An arginine on an exposed helix, with a tyrosine one turn away, marked the binding site on D,D-heptose 1,7-bisphosphate phosphatase from a Flavobacteriales bacterium. A 64-residue minibinder was varied against this site. All structures and effects came from computation, and none was tested experimentally.

Target sequence: MNKAVFLDRDGVINVERGEYTYLISDFQWVDNIKANLKKLSNKGYSLIVITNQGGIAKGIYSLQQVEELHQFIRSELRKSGVEIARIYISPHHEDHGKSLDRKPGSLMFERAIYHFNLDPTQCVMIGDSDRDIVPSKKVGIGQNFLINANESIDNIVEGL

Starting binder sequence: NIIKILSQAFSSDEAEKMLRPLIRAYKSGKASEKFQKLVEIFDRLVDVIYYKKYDDDFDFDFLQ

In silico complex, binder last:
């Protein structure tokens, strides 16, 4: 059985701006996040991102724009020796229908646990909202960290 | 190909509703290898339908 750290994107990996982040020009790394992701990888964790991107359903930006941003993120992290195993996106929004994947729905976590053969009791979730923590606990993730948006995760990583 | 055919028959919601019980049945520890392939088909189908629904420039082969 494998272990992973699940991370929200906005407010954890990139700076939460109070506006949609779908362009590389708007993207800023949270302080020290690349070094912290490297440390987590060195501790044997797979790195998995779980992100709501409801701006897609609202027509504010496209799935292609988000995928291009995510290719940039992966490329930059690879320069630091960090591999993201997978980024799970929910393009849905409650104003445009129900879904099982959009957090606090748990389907994106369930897909990752299945796909990577994870033991959820050995997994970690780091998010900046109860929408991240509620579904993570529901699927049995053993350690759950609610941070303030844009807060560095240094102390969490040192404690793992 | 089977993913293309299924993407024409299932909505996003329907694909998610198929996938979840398959994953949960697998986690019960009783799944065959054929069942695992079925889960993988529906897992990929969810992504393909998202691209089909939300990406006007969607090339079905991109996600093959």
């Amino acid at each position: 059985m494998n272990k992973a750290v699940f991370l929200d994107r906005d407010g954890v990996i990139n700076v939460e701006r109070g506006e949609y982040t779908y362009l590389i020009s708007d993207f800023q790394w949270v302080d020290n996040i690349k070094a912290n992701l490297k440390k987590l990888s060195n501790k044997g964790y797979s790195l998995i991102v779980i992100t709501n991107q409801g701006g897609i359903a609202k027509g504010i930006y496209s799935l292609q724009q988000v995928e291009e941003l995510h290719q940039f993120i992966r490329s930059e992290l690879r320069k630091s020796g960090v591999e993201i195993a997978r980024i799970y996106i929910s393009p849905h929004h409650e104003d445009h229908g129900k879904s099982l994947d959009r957090k606090p729905g748990s389907l994106m976590f369930e897909r990752a646990i299945y796909h990577f053969n994870l033991d959820p009791t050995q997994c970690v979730m780091i998010g900046d909202s109860d929408r991240d923590i509620v579904p993570s606990k529901k699927v049995g993730i053993g350690q759950n960290f609610l941070i303030n948006a844009n807060e560095s995760i240094d102390n969490i990583v040192e404690g793992l | 190909n089977i993913i293309k055919i299924l993407s024409q028959a299932f909505s996003s919601d329907e694909a998610e509703k198929m996938l979840r019980p398959l994953i949960r049945a697998y986690k019960s520890g009783k799944a065959s290898e054929k069942f695992q392939k079925l889960v993988e088909i529906f897992d990929r189908l969810v992504d393909v339908i998202y691209y089909k629904k939300y990406d006007d420039d969607f090339d079905f082969d991109f996600l093959q």

The binder's second helix ran from target H92 and L100 to E110, R111 and Y114. Its third helix met target Y114, R111 and R86, and ended in tyrosines near P91 and L63. Each trial was compared with the parent, the best design up to that point.

Trial 1 introduced R24Y in the second helix, where the arginine had formed a salt bridge with target E110. The rank was essentially unchanged, and the parent was kept. The tyrosine found no lasting contact, and binder R20 lost its hydrogen bond to target S106, suggesting that both interactions were dispensable here.

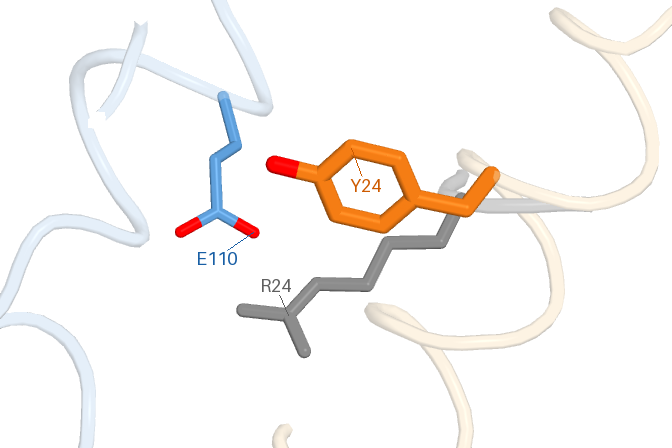
R24Y is shown near target E110, with the old side chain gray, the new one orange and target residues blue, as in all close-ups. These views use one predicted model apiece and draw its polar contacts as dashes; only those that persist from model to model count as bonds in the text.

In trial 2, I23L changed a second-helix residue that lay against target R111 and Y114. This design ranked far higher and became the parent. Leucine kept both contacts and also reached E110. Binder S28 gained a hydrogen bond to target N117, while R20 lost its bonds to S106 and E110. Leucine branches farther from the backbone than isoleucine, which probably suited this surface better.

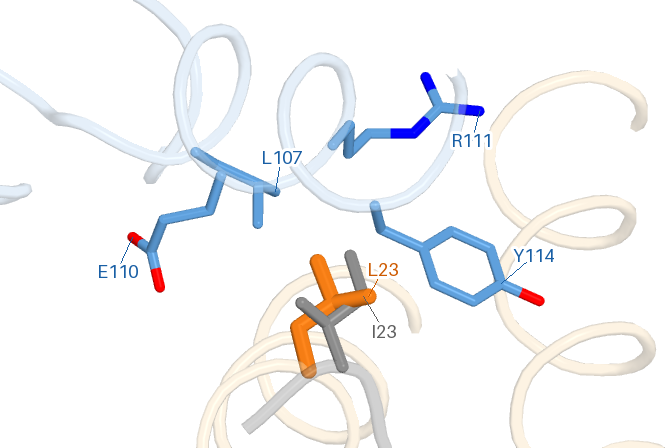
I23L is shown with target L107, E110, R111 and Y114.

Trial 3 tested D43Y in the third helix. The aspartate had made a salt bridge and a backbone hydrogen bond with target R111, hydrogen-bonded to H115 and touched Y114. The predicted effect was strongly negative. The binder could no longer be placed reliably, plausibly because a large neutral ring could not replace a carboxylate beside R111.

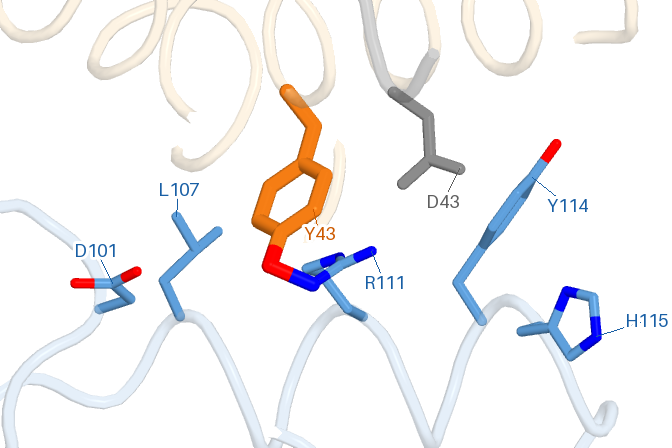
D43Y is shown with target D101, L107, R111, Y114 and H115.

Trial 4 combined D13Y+E16I in the second helix. D13 had only grazed target K98, whereas E16 had hydrogen-bonded to the backbone of L100 and contacted L100 and L107, close to the like-charged D101. The pair ranked far lower. No dependable binding mode emerged, and neither mutation could be blamed individually.

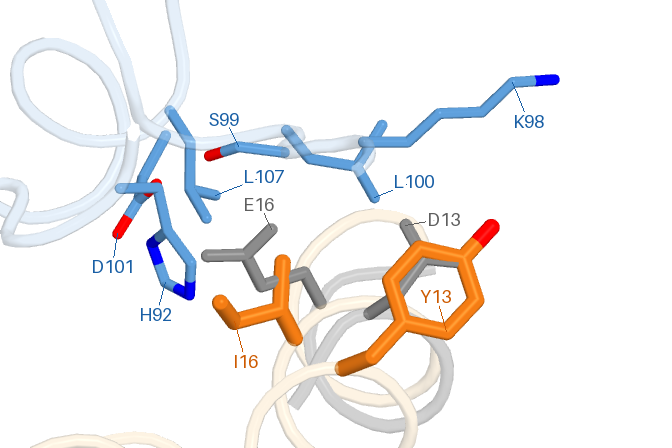
D13Y+E16I is shown with target H92, K98, S99, L100, D101 and L107.

V39A, in trial 5, shortened a third-helix side chain that rested against target Y114. A large negative effect was predicted. Alanine scarcely reached the ring, and binder D43 and S28 lost contacts with target H115 and N117. New bonds from binder R20 and Y50 did not compensate, so valine's nonpolar bulk probably helped seat this end of the interface.

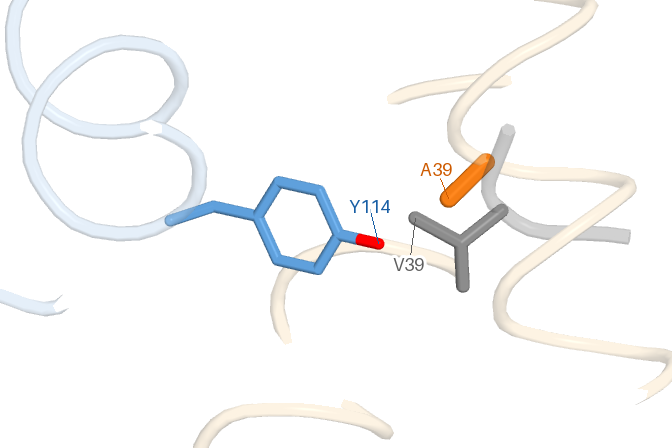
V39A is shown with target Y114.

Trial 6 returned to the aspartate that engaged target R111, Y114 and H115, with D43I. The variant ranked far below the parent. Its placement was uncertain, consistent with a nonpolar side chain being unable to pair with the arginine.

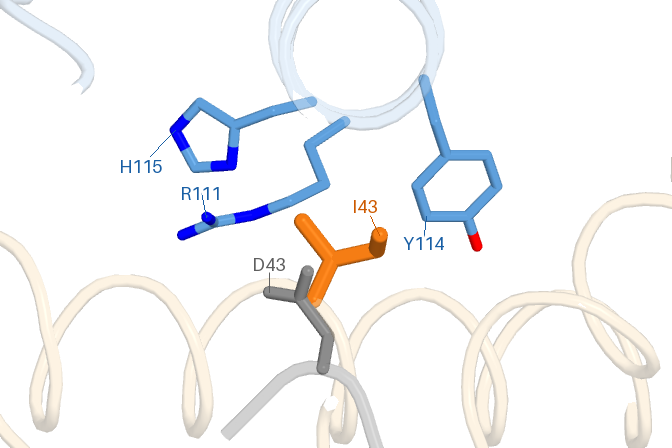
D43I is shown with target R111, Y114 and H115.

In trial 7, Y26F+D43G removed both the hydroxyl of a second-helix tyrosine lying against target Y114 and the side chain paired with R111. The predicted effect was strongly negative, and the complex had no reliable arrangement. Losing the carboxylate could have been sufficient, but the contribution of Y26F was not isolated.

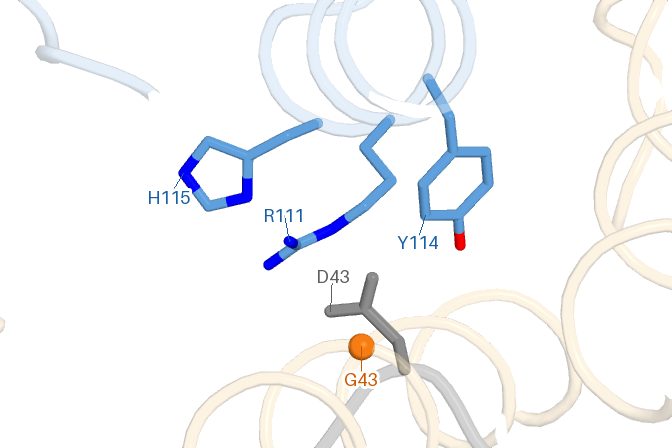
D43G is shown with target R111, Y114 and H115.

Trial 8 applied L19A+R20V to the second helix, where L19 had contacted target R111 and R20 had lain along L100 and L107. The design ranked much lower. Alanine lost R111 and merely brushed L107, while valine retained both leucine contacts. Binder Y51 also lost its hydrogen bond to target E67. Reduced packing at position 19 was a plausible cause, although the mutations were not separated.

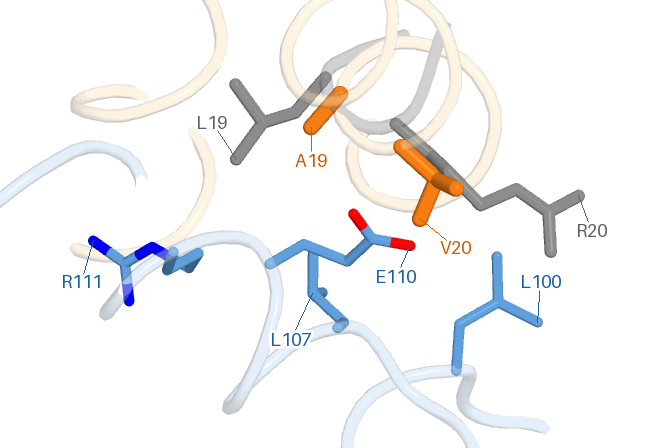
L19A+R20V is shown with target L100, L107, E110 and R111.

Trial 9, E40R, reversed the charge of a third-helix residue in marginal contact with target Y114. The predicted effect was negligible, and the parent stayed. Arginine was equally peripheral, which probably explained the indifference to charge.

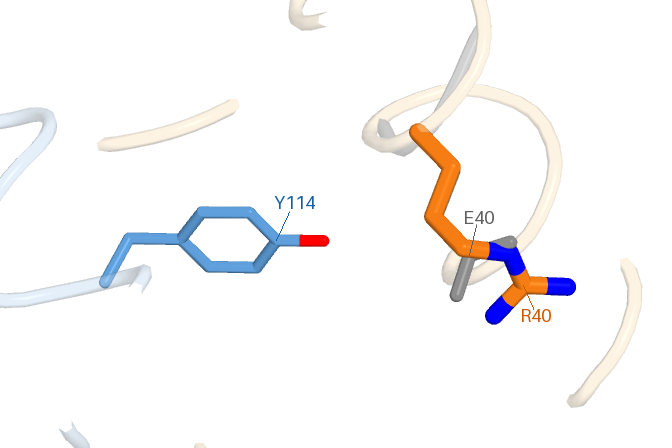
E40R is shown with target Y114.

In trial 10, D43T put a small polar residue in place of the aspartate bonded to target R111 and H115. It ranked far lower. Threonine made only glancing contact with R111. Since aromatic, aliphatic and hydroxyl side chains had all fared poorly here, the negative charge appeared to be the important feature.

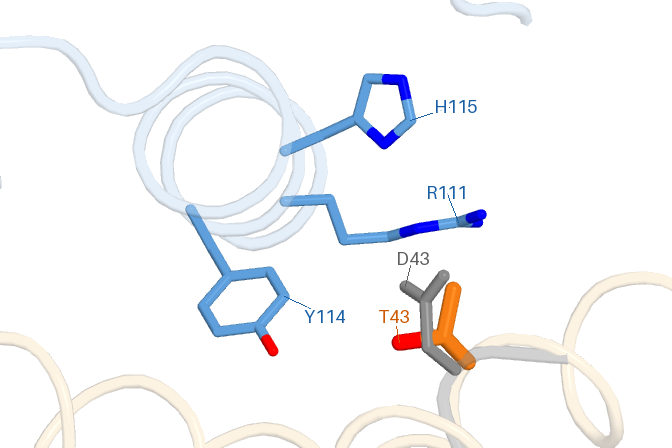
D43T is shown with target R111, Y114 and H115.

Trial 11 made the mutation R20Q, at an arginine that contacted target L100 and L107 in the parent. The predicted effect was positive, and the mutation was carried forward. Glutamine kept both contacts and added a hydrogen bond to E110, against which binder R24 now also settled. The shorter amide seemed well sized to cover the leucines while reaching the glutamate.

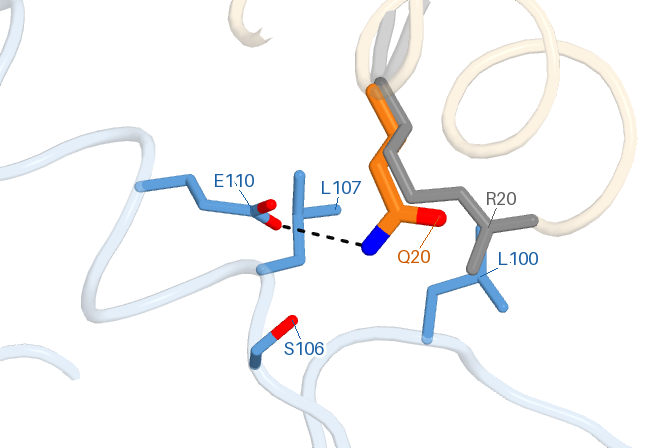
R20Q is shown with target L100, S106, L107 and E110.

Trial 12 joined K27R+Y50D. K27, in the second helix, had no persistent target contact, while Y50, in the third, had leaned on target L63 and P91. The design ranked higher and became the parent. R27 reached I113 and hydrogen-bonded to the backbone of V139. D50 gave up L63, kept P91 and hydrogen-bonded to H92, although it sat near the like-charged D101. Either new bond could have contributed to the gain.

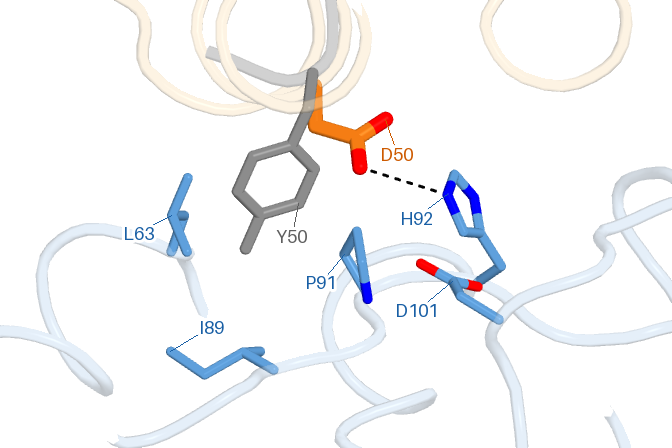
Y50D is shown with target L63, I89, P91, H92 and D101.

E16Q, in trial 13, neutralized a glutamate that now contacted target S99, L100, D101 and L107 and still bonded to the L100 backbone. The rank stayed about level, and the mutation was not adopted. Glutamine preserved these interactions and added a hydrogen bond to D101, so the apparent charge repulsion had probably cost little.

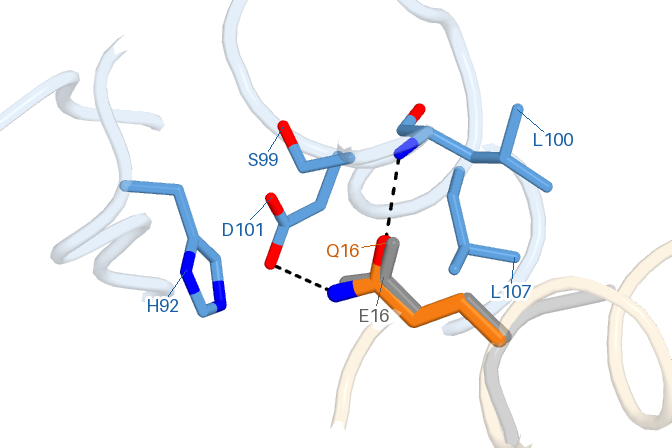
E16Q is shown with target H92, S99, L100, D101 and L107.

Trial 14 used L23Q to place an amide where leucine had touched target E110, R111 and Y114. The predicted effect was large and negative. Glutamine retained only R111, and binder R27 lost its bond to target V139. Together with the isoleucine comparison, this suggested that both nonpolar character and shape mattered here.

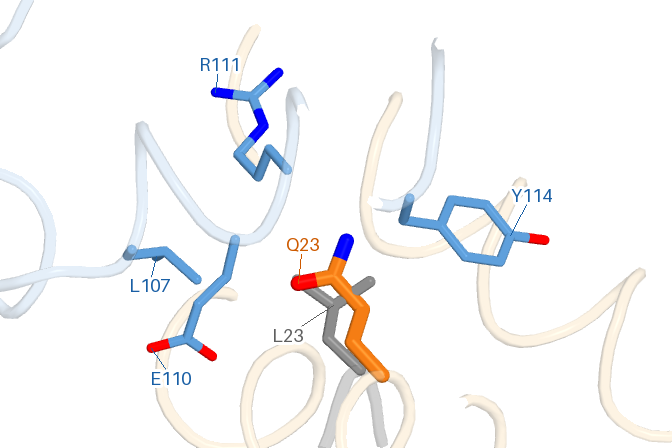
L23Q is shown with target L107, E110, R111 and Y114.

In trial 15, Q36I replaced a third-helix glutamine hydrogen-bonded to target Y114. The variant ranked alongside the parent, which was retained. Isoleucine hardly met the ring, and binder D43 lost contact with target H115. Neither hydrogen bond therefore seemed essential, pointing to R111 as the main partner of D43.

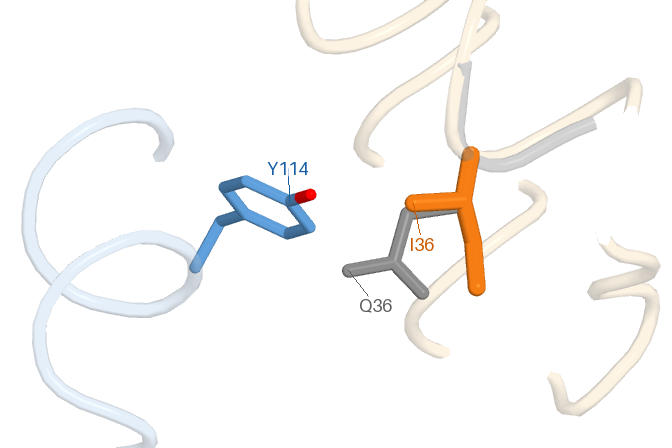
Q36I is shown with target Y114.

Trial 16 tested E16M at the glutamate that lay along target S99 to D101 and L107 and bonded to the L100 backbone. No appreciable effect was predicted, and the parent stood. Methionine kept the packing without the hydrogen bond. A long, flexible side chain appeared to suffice, a property shared by glutamate and glutamine but not by the isoleucine of trial 4.

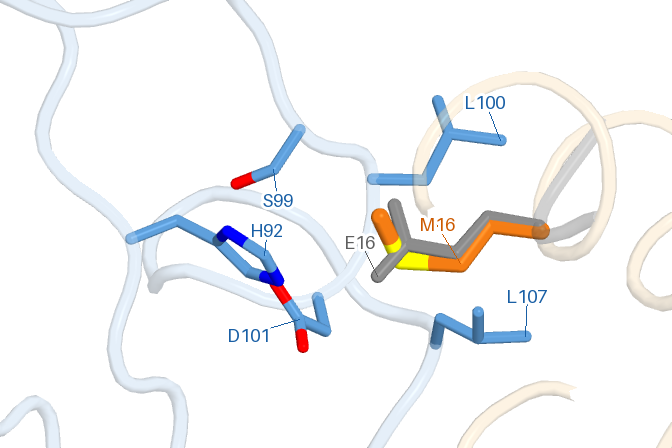
E16M is shown with target H92, S99, L100, D101 and L107.

Trial 17 introduced Q20K+R24K. Q20 had contacted target L100 and L107 and hydrogen-bonded to E110, while R24 had formed a salt bridge with E110 near the like-charged K138. The pair ranked lower. K20 kept the leucine contacts and bonded to S106 and E110, but K24 disengaged, and binder D43 lost target H115. Similar losses had been tolerated earlier, so the contacts did not clearly explain the decline.

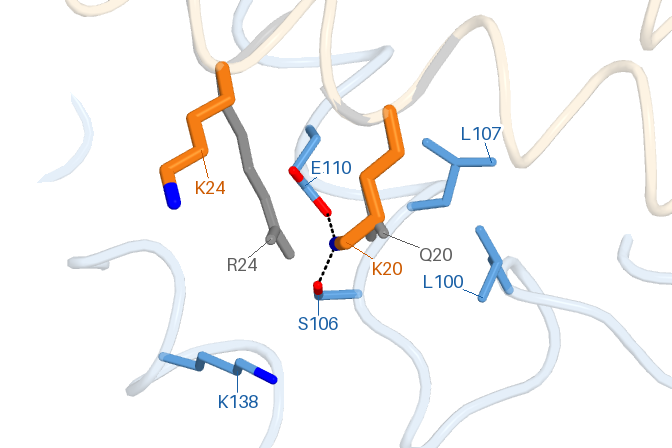
Q20K+R24K is shown with target L100, S106, L107, E110 and K138.

The best design was that of trial 12, carrying R20Q+I23L+K27R+Y50D. It ranked far higher than the starting binder, and its interface was predicted with confidence.

Final binder sequence: NIIKILSQAFSSDEAEKMLQPLLRAYRSGKASEKFQKLVEIFDRLVDVIDYKKYDDDFDFDFLQ

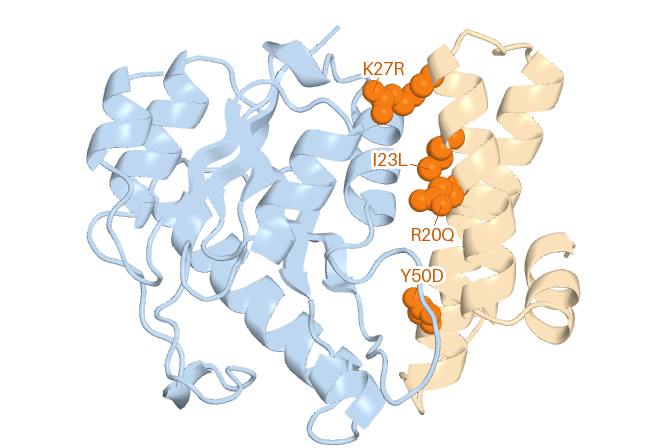
The whole final complex is shown with the target pale blue, the binder pale orange and the side chains that differ from the start as orange spheres.

Overall, the predictions favored a binder built around target R111 and Y114. They called for aspartate at binder position 43 to pair with R111, leucine at 23 to span E110, R111 and Y114, and valine at 39 against Y114. Glutamine was preferred at 20, across target L100, L107 and E110. R27 and D50 were favored as a pair, and L19 was best retained, on evidence from a double mutation. Binder D47, paired with target R86 and R111, and Y51 and Y54, near target L63, also contributed contacts but were never varied.

Position 16 accepted long, flexible side chains, and single changes at 24, 36 and 40 mattered little. The predictions argued against removing the charge at 43, shrinking 39, making 23 polar, or placing lysines at both 20 and 24.